# Antibody recognition of a helical surface on a Breznakia recombinase

A helical surface that mixes exposed aromatic rings with charged side chains poses a double problem: a binder must cover the nonpolar atoms while compensating the polar groups for the water they lose. The target here, a DNA invertase Pin-like site-specific DNA recombinase from Breznakia, presented such a surface to an antibody Fv. All structures and changes in binding were computed, and none was checked by experiment.

Target sequence: MTKIKFIAVYTHEGNGTNHLTDHEDCYAFLGAYELKYGTKNYAEKDIESEEKPQLLDLQYDMRDGLVSLVVVSELSRLATTKTELKNYLNIFKENNIGLVSLKEKIEIDFEDSIKQ

Starting Fv: VH: QVQLQQPGAEVVKPGASVRLSCKASGYTFTSYYMNWVKQRPGQGLEWIGNINPENGETNHNEKFKSKATLTADTSSSTAYMQLSSLTSDDSAVYYCARQDQKYGAFDYWGQGTTLTVSS VL: DVQMTQSPASLSVSVGETVTITCRASENILGYLAWYQQKQGKSPQLLVYAVSKLEAGVPSRFSGSGSGTQYSLKINSLQSEDFGSYYCQHVLNPPFTFGSGTKLEIK

Backbone model:
């Protein structure tokens, strides 16, 4: 069965409750698209840890065909090395997932990916 | 109640072929890859290959590509592995295991078939 | 192909001890990792999937961690039913290779 896809918003929220910049920026970018296409927020709470359990959950959801677009405030949320970033970009390509990164002003397959 | 039923033992002569079976029940057989794993006595686990029962597509560990042929019969919900040109190195326990759709882990295993290749 | 190097190969331990088993992948497996337990004479059973998620019925004394190429399985306060063999496996892409195994024996 074809699964209904959603927009994934991946954020680093930190351990404190006053760090909402990623979330606010990403959802401000989405605007009405949030309601039209649905979203799921993957928020890392322990951003100092090298383990990124929310990013891993997102990875599995991407391979499962649940994700149409990934939105991040900046590419460094996904990866700290070029090799790691290439791995995620390959996952996006293999699963026909668009990418938006706000700081770098990157929009790869944005509208095409969410209309599917 | 997911179950994978395998015969307990098979004894065969060197040079022969054998077809091992894995009968699935308690789930939709065509919705999950079926995997085969080899374990020699006192040794670790070796992945042999898998099959998508829906369309018959297979993947093999290169080591076993000429040794093992994987098939599936959707009408009986049974996966098969044929091992050819048997030698004593093929004496082992062979497991089938279902692969979870999302996480890819092998979440249910058969009890294993002990294959003895003996003259 | 991804090689999985598992250590230690064997370990003699007493009930109540804490054990850590490690698994190293020859390349980044992106957290596509599972752990299996095999008790003597039995089939393997799924223990941990997605690095740290416990399969249903697995006691909380088991925990998994790691990322990239380095992963660990920890058993706090070992129980007599925990002895046997443990295997890691990557599930990134075929071939889905296993680690060489760790045999836990009672001291």
């Amino acid at each position: 069965m074809t699964k209904i896809k959603f927009i994934a918003v991946y954020t680093h929220e930190g351990n404190g409750t006053n760090h909402l910049t990623d979330h606010e920026d990403c959802y401000a970018f989405l605007g009405a698209y949030e309601l039209k296409y649905g979203t799921k927020n993957y928020a890392e709470k322990d951003i100092e840890s090298e383990e990124k359990p929310q990013l891993l959950d997102l990875q599995y959801d991407m391979r499962d065909g649940l994700v149409s677009l990934v939105v991040v405030s900046e590419l460094s949320r996904l990866a700290t090395t070029k090799t790691e970033l290439k791995n995620y970009l390959n996952i996006f390509k293999e699963n026909n997932i668009g990418l938006v990164s706000l700081k770098e002003k990157i929009e790869i397959d944005f509208e095409d990916s969410i209309k599917q | 109640q997911v179950q994978l039923q395998q015969p307990g033992a098979e004894v065969v002569k060197p040079g022969a072929s054998v077809r091992l079976s894995c009968k699935a029940s308690g789930y939709t057989f065509t919705s999950y890859y079926m995997n085969w794993v080899k374990q020699r006595p006192g040794q670790g686990l070796e992945w042999i290959g898998n099959i998508n029962p829906e369309n018959g597509e297979t993947n093999h560990n290169e080591k076993f590509k000429s040794k093992a042929t994987l098939t599936a019969d959707t009408s009986s919900s049974t996966a098969y592995m044929q091992l050819s040109s048997l030698t004593s190195d093929d004496s082992a326990v062979y497991y089938c295991a279902r692969q979870d759709q999302k996480y890819g882990a092998f979440d249910y295993w058969g009890q294993g078939t002990t294959l003895t290749v003996s003259s | 192909d991804v090689q999985m190097t598992q250590s230690p190969a064997s370990l003699s331990v007493s009930v109540g001890e804490t054990v850590t088993i490690t698994c190293r992948a020859s390349e980044n497996i992106l957290g596509y990792l599972a752990w299996y337990q095999q008790k003597q004479g039995k089939s393997p059973q799924l223990l941990v999937y997605a690095v740290s998620k416990l399969e249903a019925g697995v006691p909380s004394r088991f925990s998994g961690s790691g990322s990239g190429t380095q992963y660990s399985l920890k058993i706090n306060s070992l129980q007599s039913e925990d002895f046997g063999s443990y295997y890691c496996q990557h599930v990134l892409n075929p071939p889905f290779t296993f680690g060489s195994g760790t045999k836990l024996e009672i001291k």

Antibody residues carry the prefix H: (heavy chain) or L: (light chain), and target residues carry none. Numbering is sequential along each chain.

In the starting model, H:Lys102, H:Tyr103, L:Tyr32 and L:Ala50 surrounded the target's Tyr60. H:Lys102 formed a salt bridge with Asp61, as did L:Lys53 with Asp57. Each round modified the current lead, initially the starting Fv, and was judged against it.

## Round 1: H:Lys102Asp + L:Ala50Ser

H:Lys102Asp + L:Ala50Ser greatly reduced predicted binding and was discarded. The lysine, in CDR-H3, had lain against Tyr60, Asp61 and Asp64, and the alanine, in CDR-L2, against Tyr60. The variant could not be placed reliably. Repulsion between the new carboxylate and the target's aspartates was a plausible cause, although the more polar serine may have contributed.

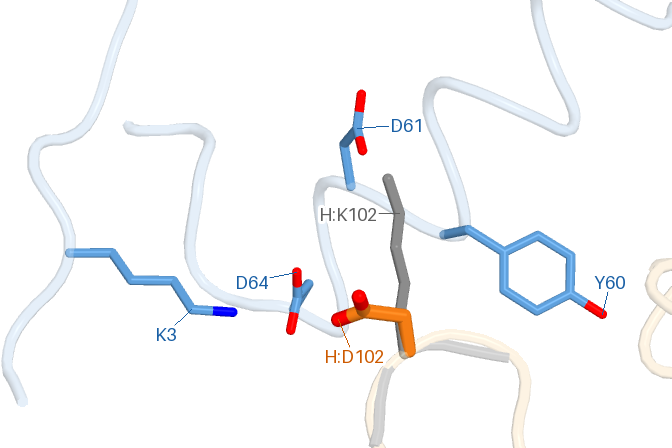
H:Lys102Asp is superimposed on the earlier pose near Lys3, Tyr60, Asp61 and Asp64, with the old side chain gray, the new one orange and target residues blue. Only one of the repeated predictions is pictured each time, with dashes for its possible hydrogen bonds; the description keeps to bonds found in a majority of the models.

## Round 2: L:Leu30Phe + L:Gly31Asp

The CDR-L1 pair L:Leu30Phe + L:Gly31Asp came out far behind in the prediction, leaving the starting Fv in place. The leucine had touched Asn87, and the backbones of the two residues had hydrogen-bonded to Gln59 and Tyr60, respectively. No dependable binding mode emerged, perhaps because a loop this close to the helix could not accommodate the added bulk or charge.

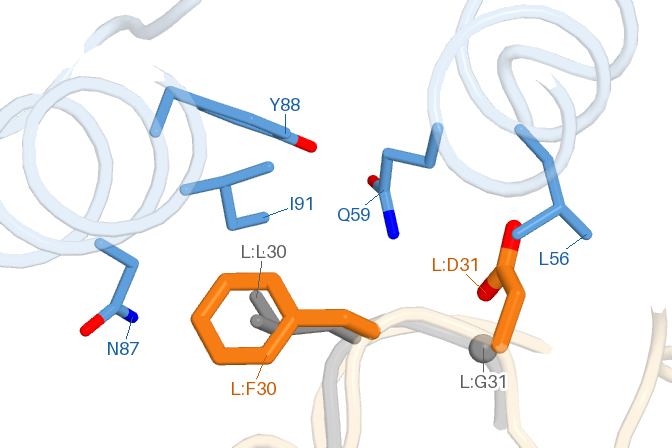
L:Leu30Phe + L:Gly31Asp is overlaid on the earlier pose beside Leu56, Gln59, Asn87, Tyr88 and Ile91.

## Round 3: H:Gln101Lys + L:Val91Phe

With H:Gln101Lys + L:Val91Phe, predicted binding improved, and the variant became the current lead. In CDR-L3, valine had only grazed Tyr60 and Arg63, whereas phenylalanine made a backbone hydrogen bond to Arg63. In CDR-H3, glutamine had brushed Asp64, and lysine found no lasting partner. Better seating of CDR-L3 or added positive charge near an acidic surface could have explained the gain.

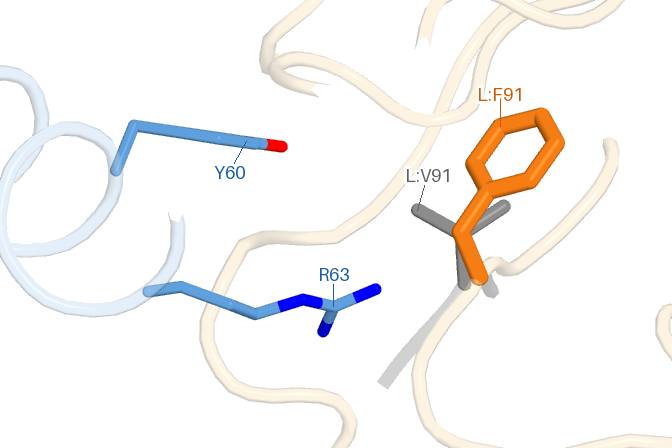
L:Val91Phe is shown with Tyr60 and Arg63.

## Round 4: H:Glu57Ser + L:Tyr32Phe

The variant H:Glu57Ser + L:Tyr32Phe was predicted to bind more weakly and was not kept. Neither residue at the CDR-H2 position engaged the target steadily. In CDR-L1, phenylalanine retained the packing against Gln59, Tyr60 and Arg63 and reached Ile91, but lost tyrosine's hydrogen bond to Gln59. The hydroxyl therefore seemed valuable, especially as new contacts from L:Asn28 to Glu84 and L:Leu30 to Tyr88 did not compensate.

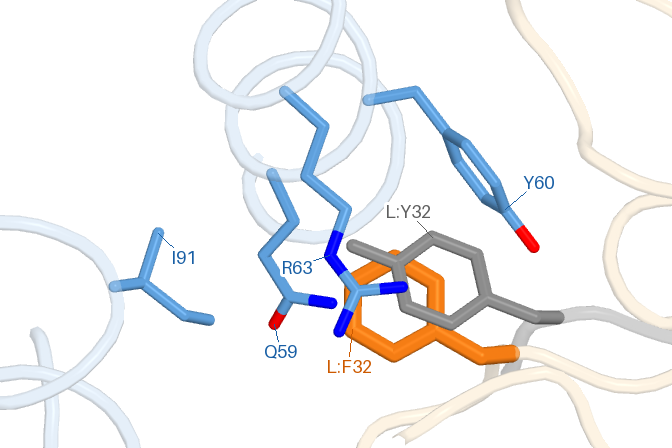
L:Tyr32Phe appears among Gln59, Tyr60, Arg63 and Ile91.

## Round 5: L:Leu30Phe + L:Phe91Val

Under L:Leu30Phe + L:Phe91Val, the modelled interface deteriorated sharply, and the current lead stood. Returning to valine removed the backbone hydrogen bond to Arg63, while L:Phe30 merely reproduced leucine's contacts with Gln59 and Asn87. The lost bond offered a partial explanation, but a cost from the rigid ring could not be excluded.

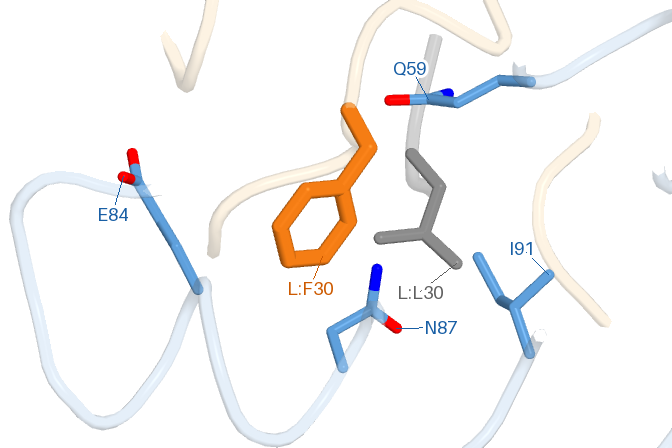
L:Leu30Phe is drawn with Gln59, Glu84, Asn87 and Ile91.

## Round 6: L:Leu30Met

The single swap L:Leu30Met was predicted to bind more tightly and was carried forward. Methionine preserved the backbone bond to Gln59 and the contact with Asn87, and added packing against Gln59 and Tyr88. Its flexible, unbranched side chain probably fitted between these residues better than leucine or phenylalanine could.

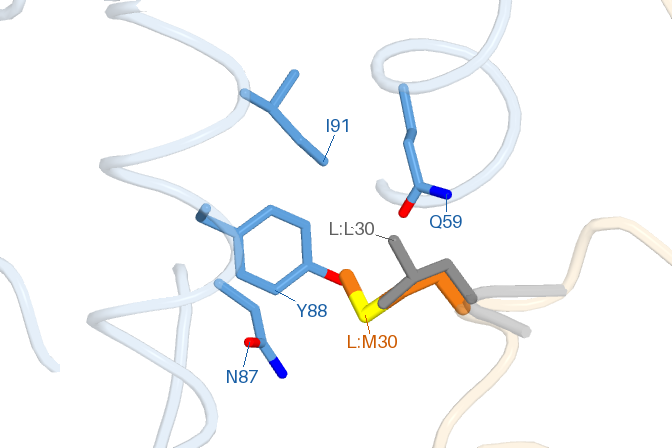
L:Leu30Met is shown beside Gln59, Asn87, Tyr88 and Ile91.

## Round 7: L:Met30Leu + L:Leu92Gln

Combining L:Met30Leu + L:Leu92Gln strongly reduced predicted binding, so neither swap was retained. Restoring leucine surrendered the extra packing against Gln59 and Tyr88. In CDR-L3, glutamine only skimmed Arg63, like the leucine it replaced. The result agreed with a preference for methionine, although the contacts did not clearly account for its size.

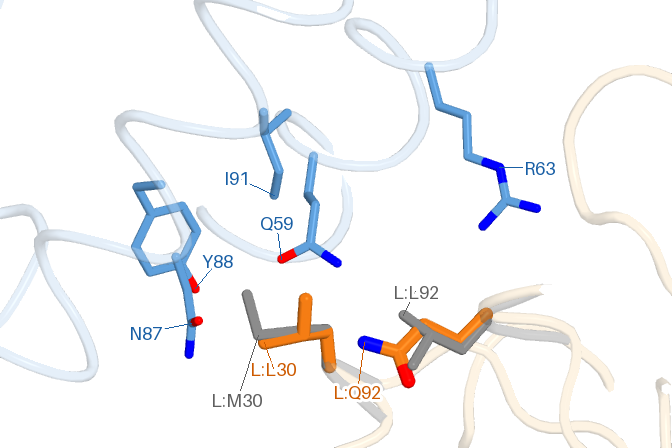
L:Met30Leu + L:Leu92Gln appears with Gln59, Arg63, Asn87, Tyr88 and Ile91.

## Round 8: H:Tyr103Thr + L:Tyr32Asn

H:Tyr103Thr + L:Tyr32Asn fell far behind the current lead in the prediction. Threonine scarcely reached Tyr60, and asparagine hydrogen-bonded to Gln59 and Arg63 but lost the ring's packing. The H:Lys102 salt bridge to Asp61 also disappeared, as did backbone bonds from L:Gly31 to Tyr60 and framework L:Gly66 to Glu51. L:Asn28 gained contact with Glu84 and L:Leu92 with Asn87, suggesting that the Fv had shifted without its aromatic supports.

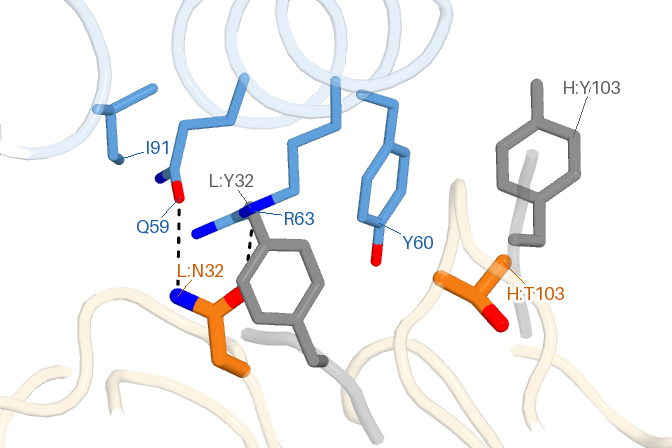
H:Tyr103Thr + L:Tyr32Asn is drawn with Gln59, Tyr60, Arg63 and Ile91.

## Round 9: H:Gln99Glu

H:Gln99Glu left predicted binding essentially unchanged and was not adopted in this round. Neither the amide nor the similarly sized carboxylate made persistent contact with the target from this CDR-H3 position, consistent with the neutral result.

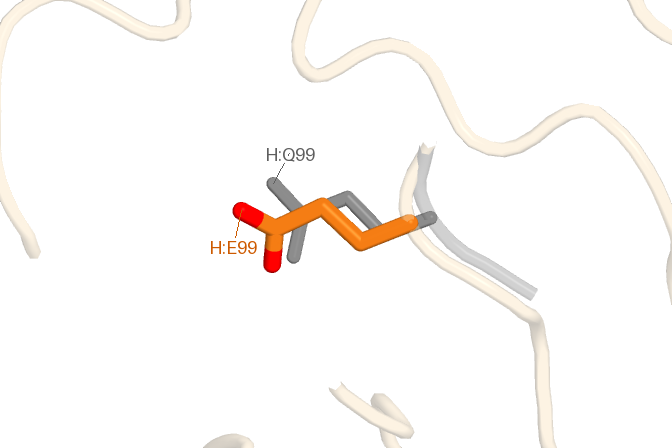
H:Gln99Glu is shown with no target residue near enough to draw.

## Round 10: L:Leu92Trp

After L:Leu92Trp, the modelled interface deteriorated, and the swap was dropped. Where leucine had hardly met Arg63, tryptophan lay against Arg63 and Ile91 and made a backbone bond to the arginine. However, L:Tyr32 lost both its hydrogen bond and its packing with Gln59. The bulky indole apparently gained its contacts at the expense of more useful ones.

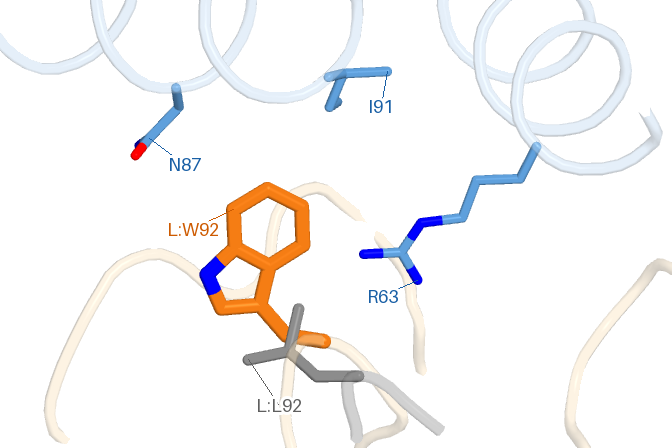
L:Leu92Trp appears beside Arg63, Asn87 and Ile91.

## Round 11: L:Gly31Asn + L:Tyr32Ala

The pair L:Gly31Asn + L:Tyr32Ala was predicted to bind far more weakly and was set aside. Glycine had supplied a backbone bond to Tyr60, and tyrosine had engaged Gln59, Tyr60 and Arg63. The variant's placement was uncertain, but crowding at the former glycine and removal of the ring were both plausible causes.

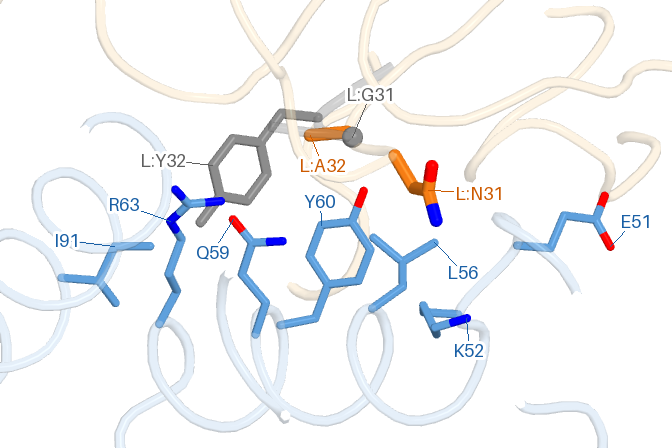
L:Gly31Asn + L:Tyr32Ala is shown with target residues including Leu56, Gln59, Tyr60 and Arg63.

## Round 12: H:Gln99Glu + L:Phe96Ser

H:Gln99Glu + L:Phe96Ser came out ahead in the prediction and became the current lead. Neither position held the target directly, before or after. Elsewhere, H:Lys102 gained a salt bridge with Asp64 and a backbone bond to Arg63, L:Phe91 exchanged its bond to Arg63 for packing against Tyr60, and L:Met30 lost its packing with Gln59. Because H:Gln99Glu alone had been neutral, the smaller CDR-L3 residue probably let the loops resettle, either by itself or together with the glutamate.

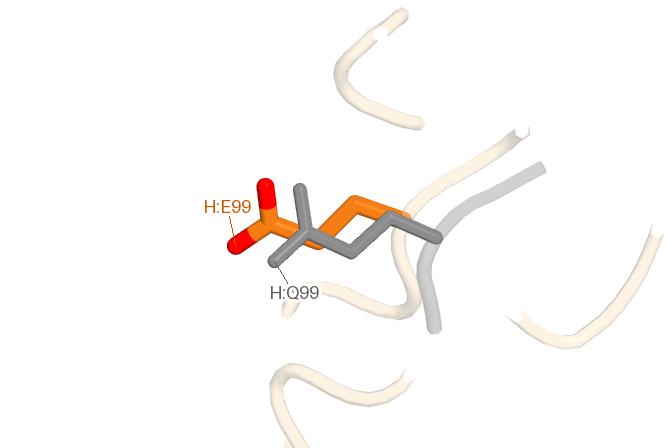
H:Gln99Glu is drawn without target residues, none being close enough.

## Round 13: H:Tyr103Val + L:Ala50Val

With H:Tyr103Val + L:Ala50Val, predicted binding was severely reduced, and the current lead was retained. Both original residues had rested against Tyr60, and the variant yielded no trustworthy complex. Valine may have left a gap on the heavy-chain side, crowded the ring on the light-chain side, or both.

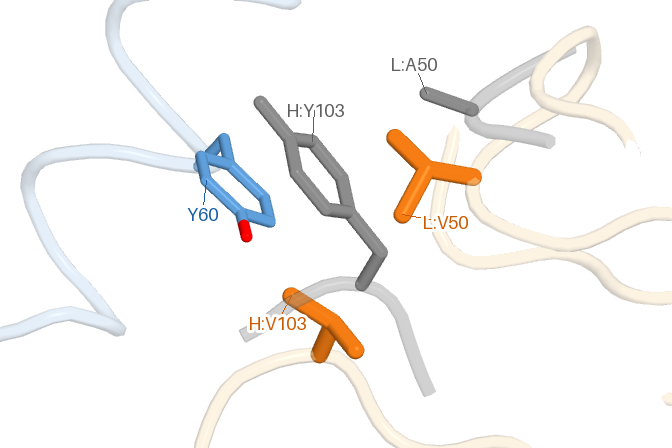
H:Tyr103Val + L:Ala50Val is shown around Tyr60.

## Round 14: H:Lys102Asn + L:Leu33Ile

H:Lys102Asn + L:Leu33Ile trailed by a wide margin in the prediction and was rejected. The lysine had paired with Asp61 and Asp64, whereas the CDR-L1 leucine had only marginal contact with Tyr60. No reliable arrangement was found. Replacing a long cation with a short, neutral amide seemed the likelier cause, although the swaps were not separated.

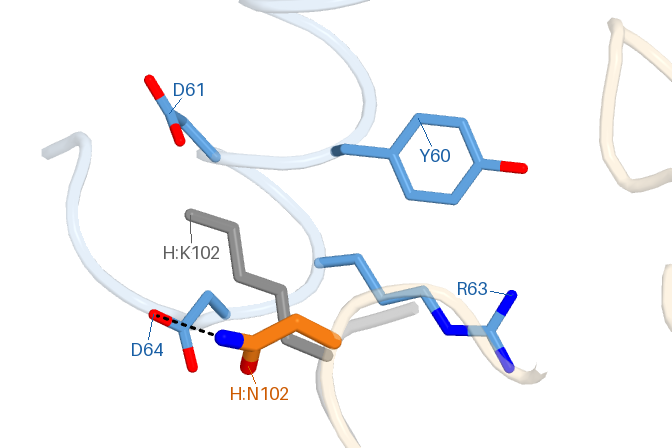
H:Lys102Asn appears with Tyr60, Asp61, Arg63 and Asp64.

## The resulting design and the preferences of the site

The best design came from round 12 and carried H:Gln99Glu + H:Gln101Lys + L:Leu30Met + L:Val91Phe + L:Phe96Ser. It was predicted to bind far more tightly than the starting Fv, with a confidently modelled interface.

Final Fv: VH: QVQLQQPGAEVVKPGASVRLSCKASGYTFTSYYMNWVKQRPGQGLEWIGNINPENGETNHNEKFKSKATLTADTSSSTAYMQLSSLTSDDSAVYYCAREDKKYGAFDYWGQGTTLTVSS VL: DVQMTQSPASLSVSVGETVTITCRASENIMGYLAWYQQKQGKSPQLLVYAVSKLEAGVPSRFSGSGSGTQYSLKINSLQSEDFGSYYCQHFLNPPSTFGSGTKLEIK

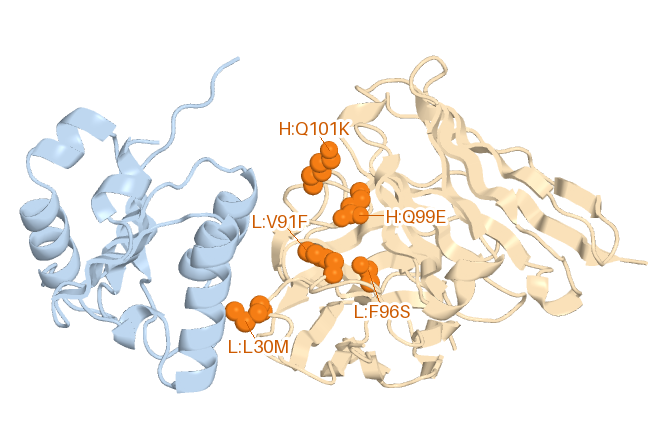
The whole final complex is shown with the target pale blue, the binder pale orange and side chains that differ from the start as orange spheres.

The predictions favored enclosing Tyr60 with aromatic rings at H:Tyr103, L:Tyr32 and L:Phe91 and small residues at L:Gly31 and L:Ala50. They also favored a long cation at H:Lys102 facing Asp61 and Asp64, the hydroxyl of L:Tyr32 for Gln59, and a flexible, nonpolar L:Met30 against Asn87 and Tyr88. A small L:Ser96, tested only alongside H:Glu99, appeared to help indirectly. L:Val51, L:Lys53 and L:Gly66 completed the interface at Leu56, Asp57 and Glu51, but were never varied.

The predictions disfavored variants that removed the H:Lys102 charge, shrank the interface tyrosines or enlarged L:Gly31 or L:Ala50, although this evidence came from paired swaps. They also disfavored tryptophan in place of L:Leu92, where extra contact came with a disturbed hold on Gln59.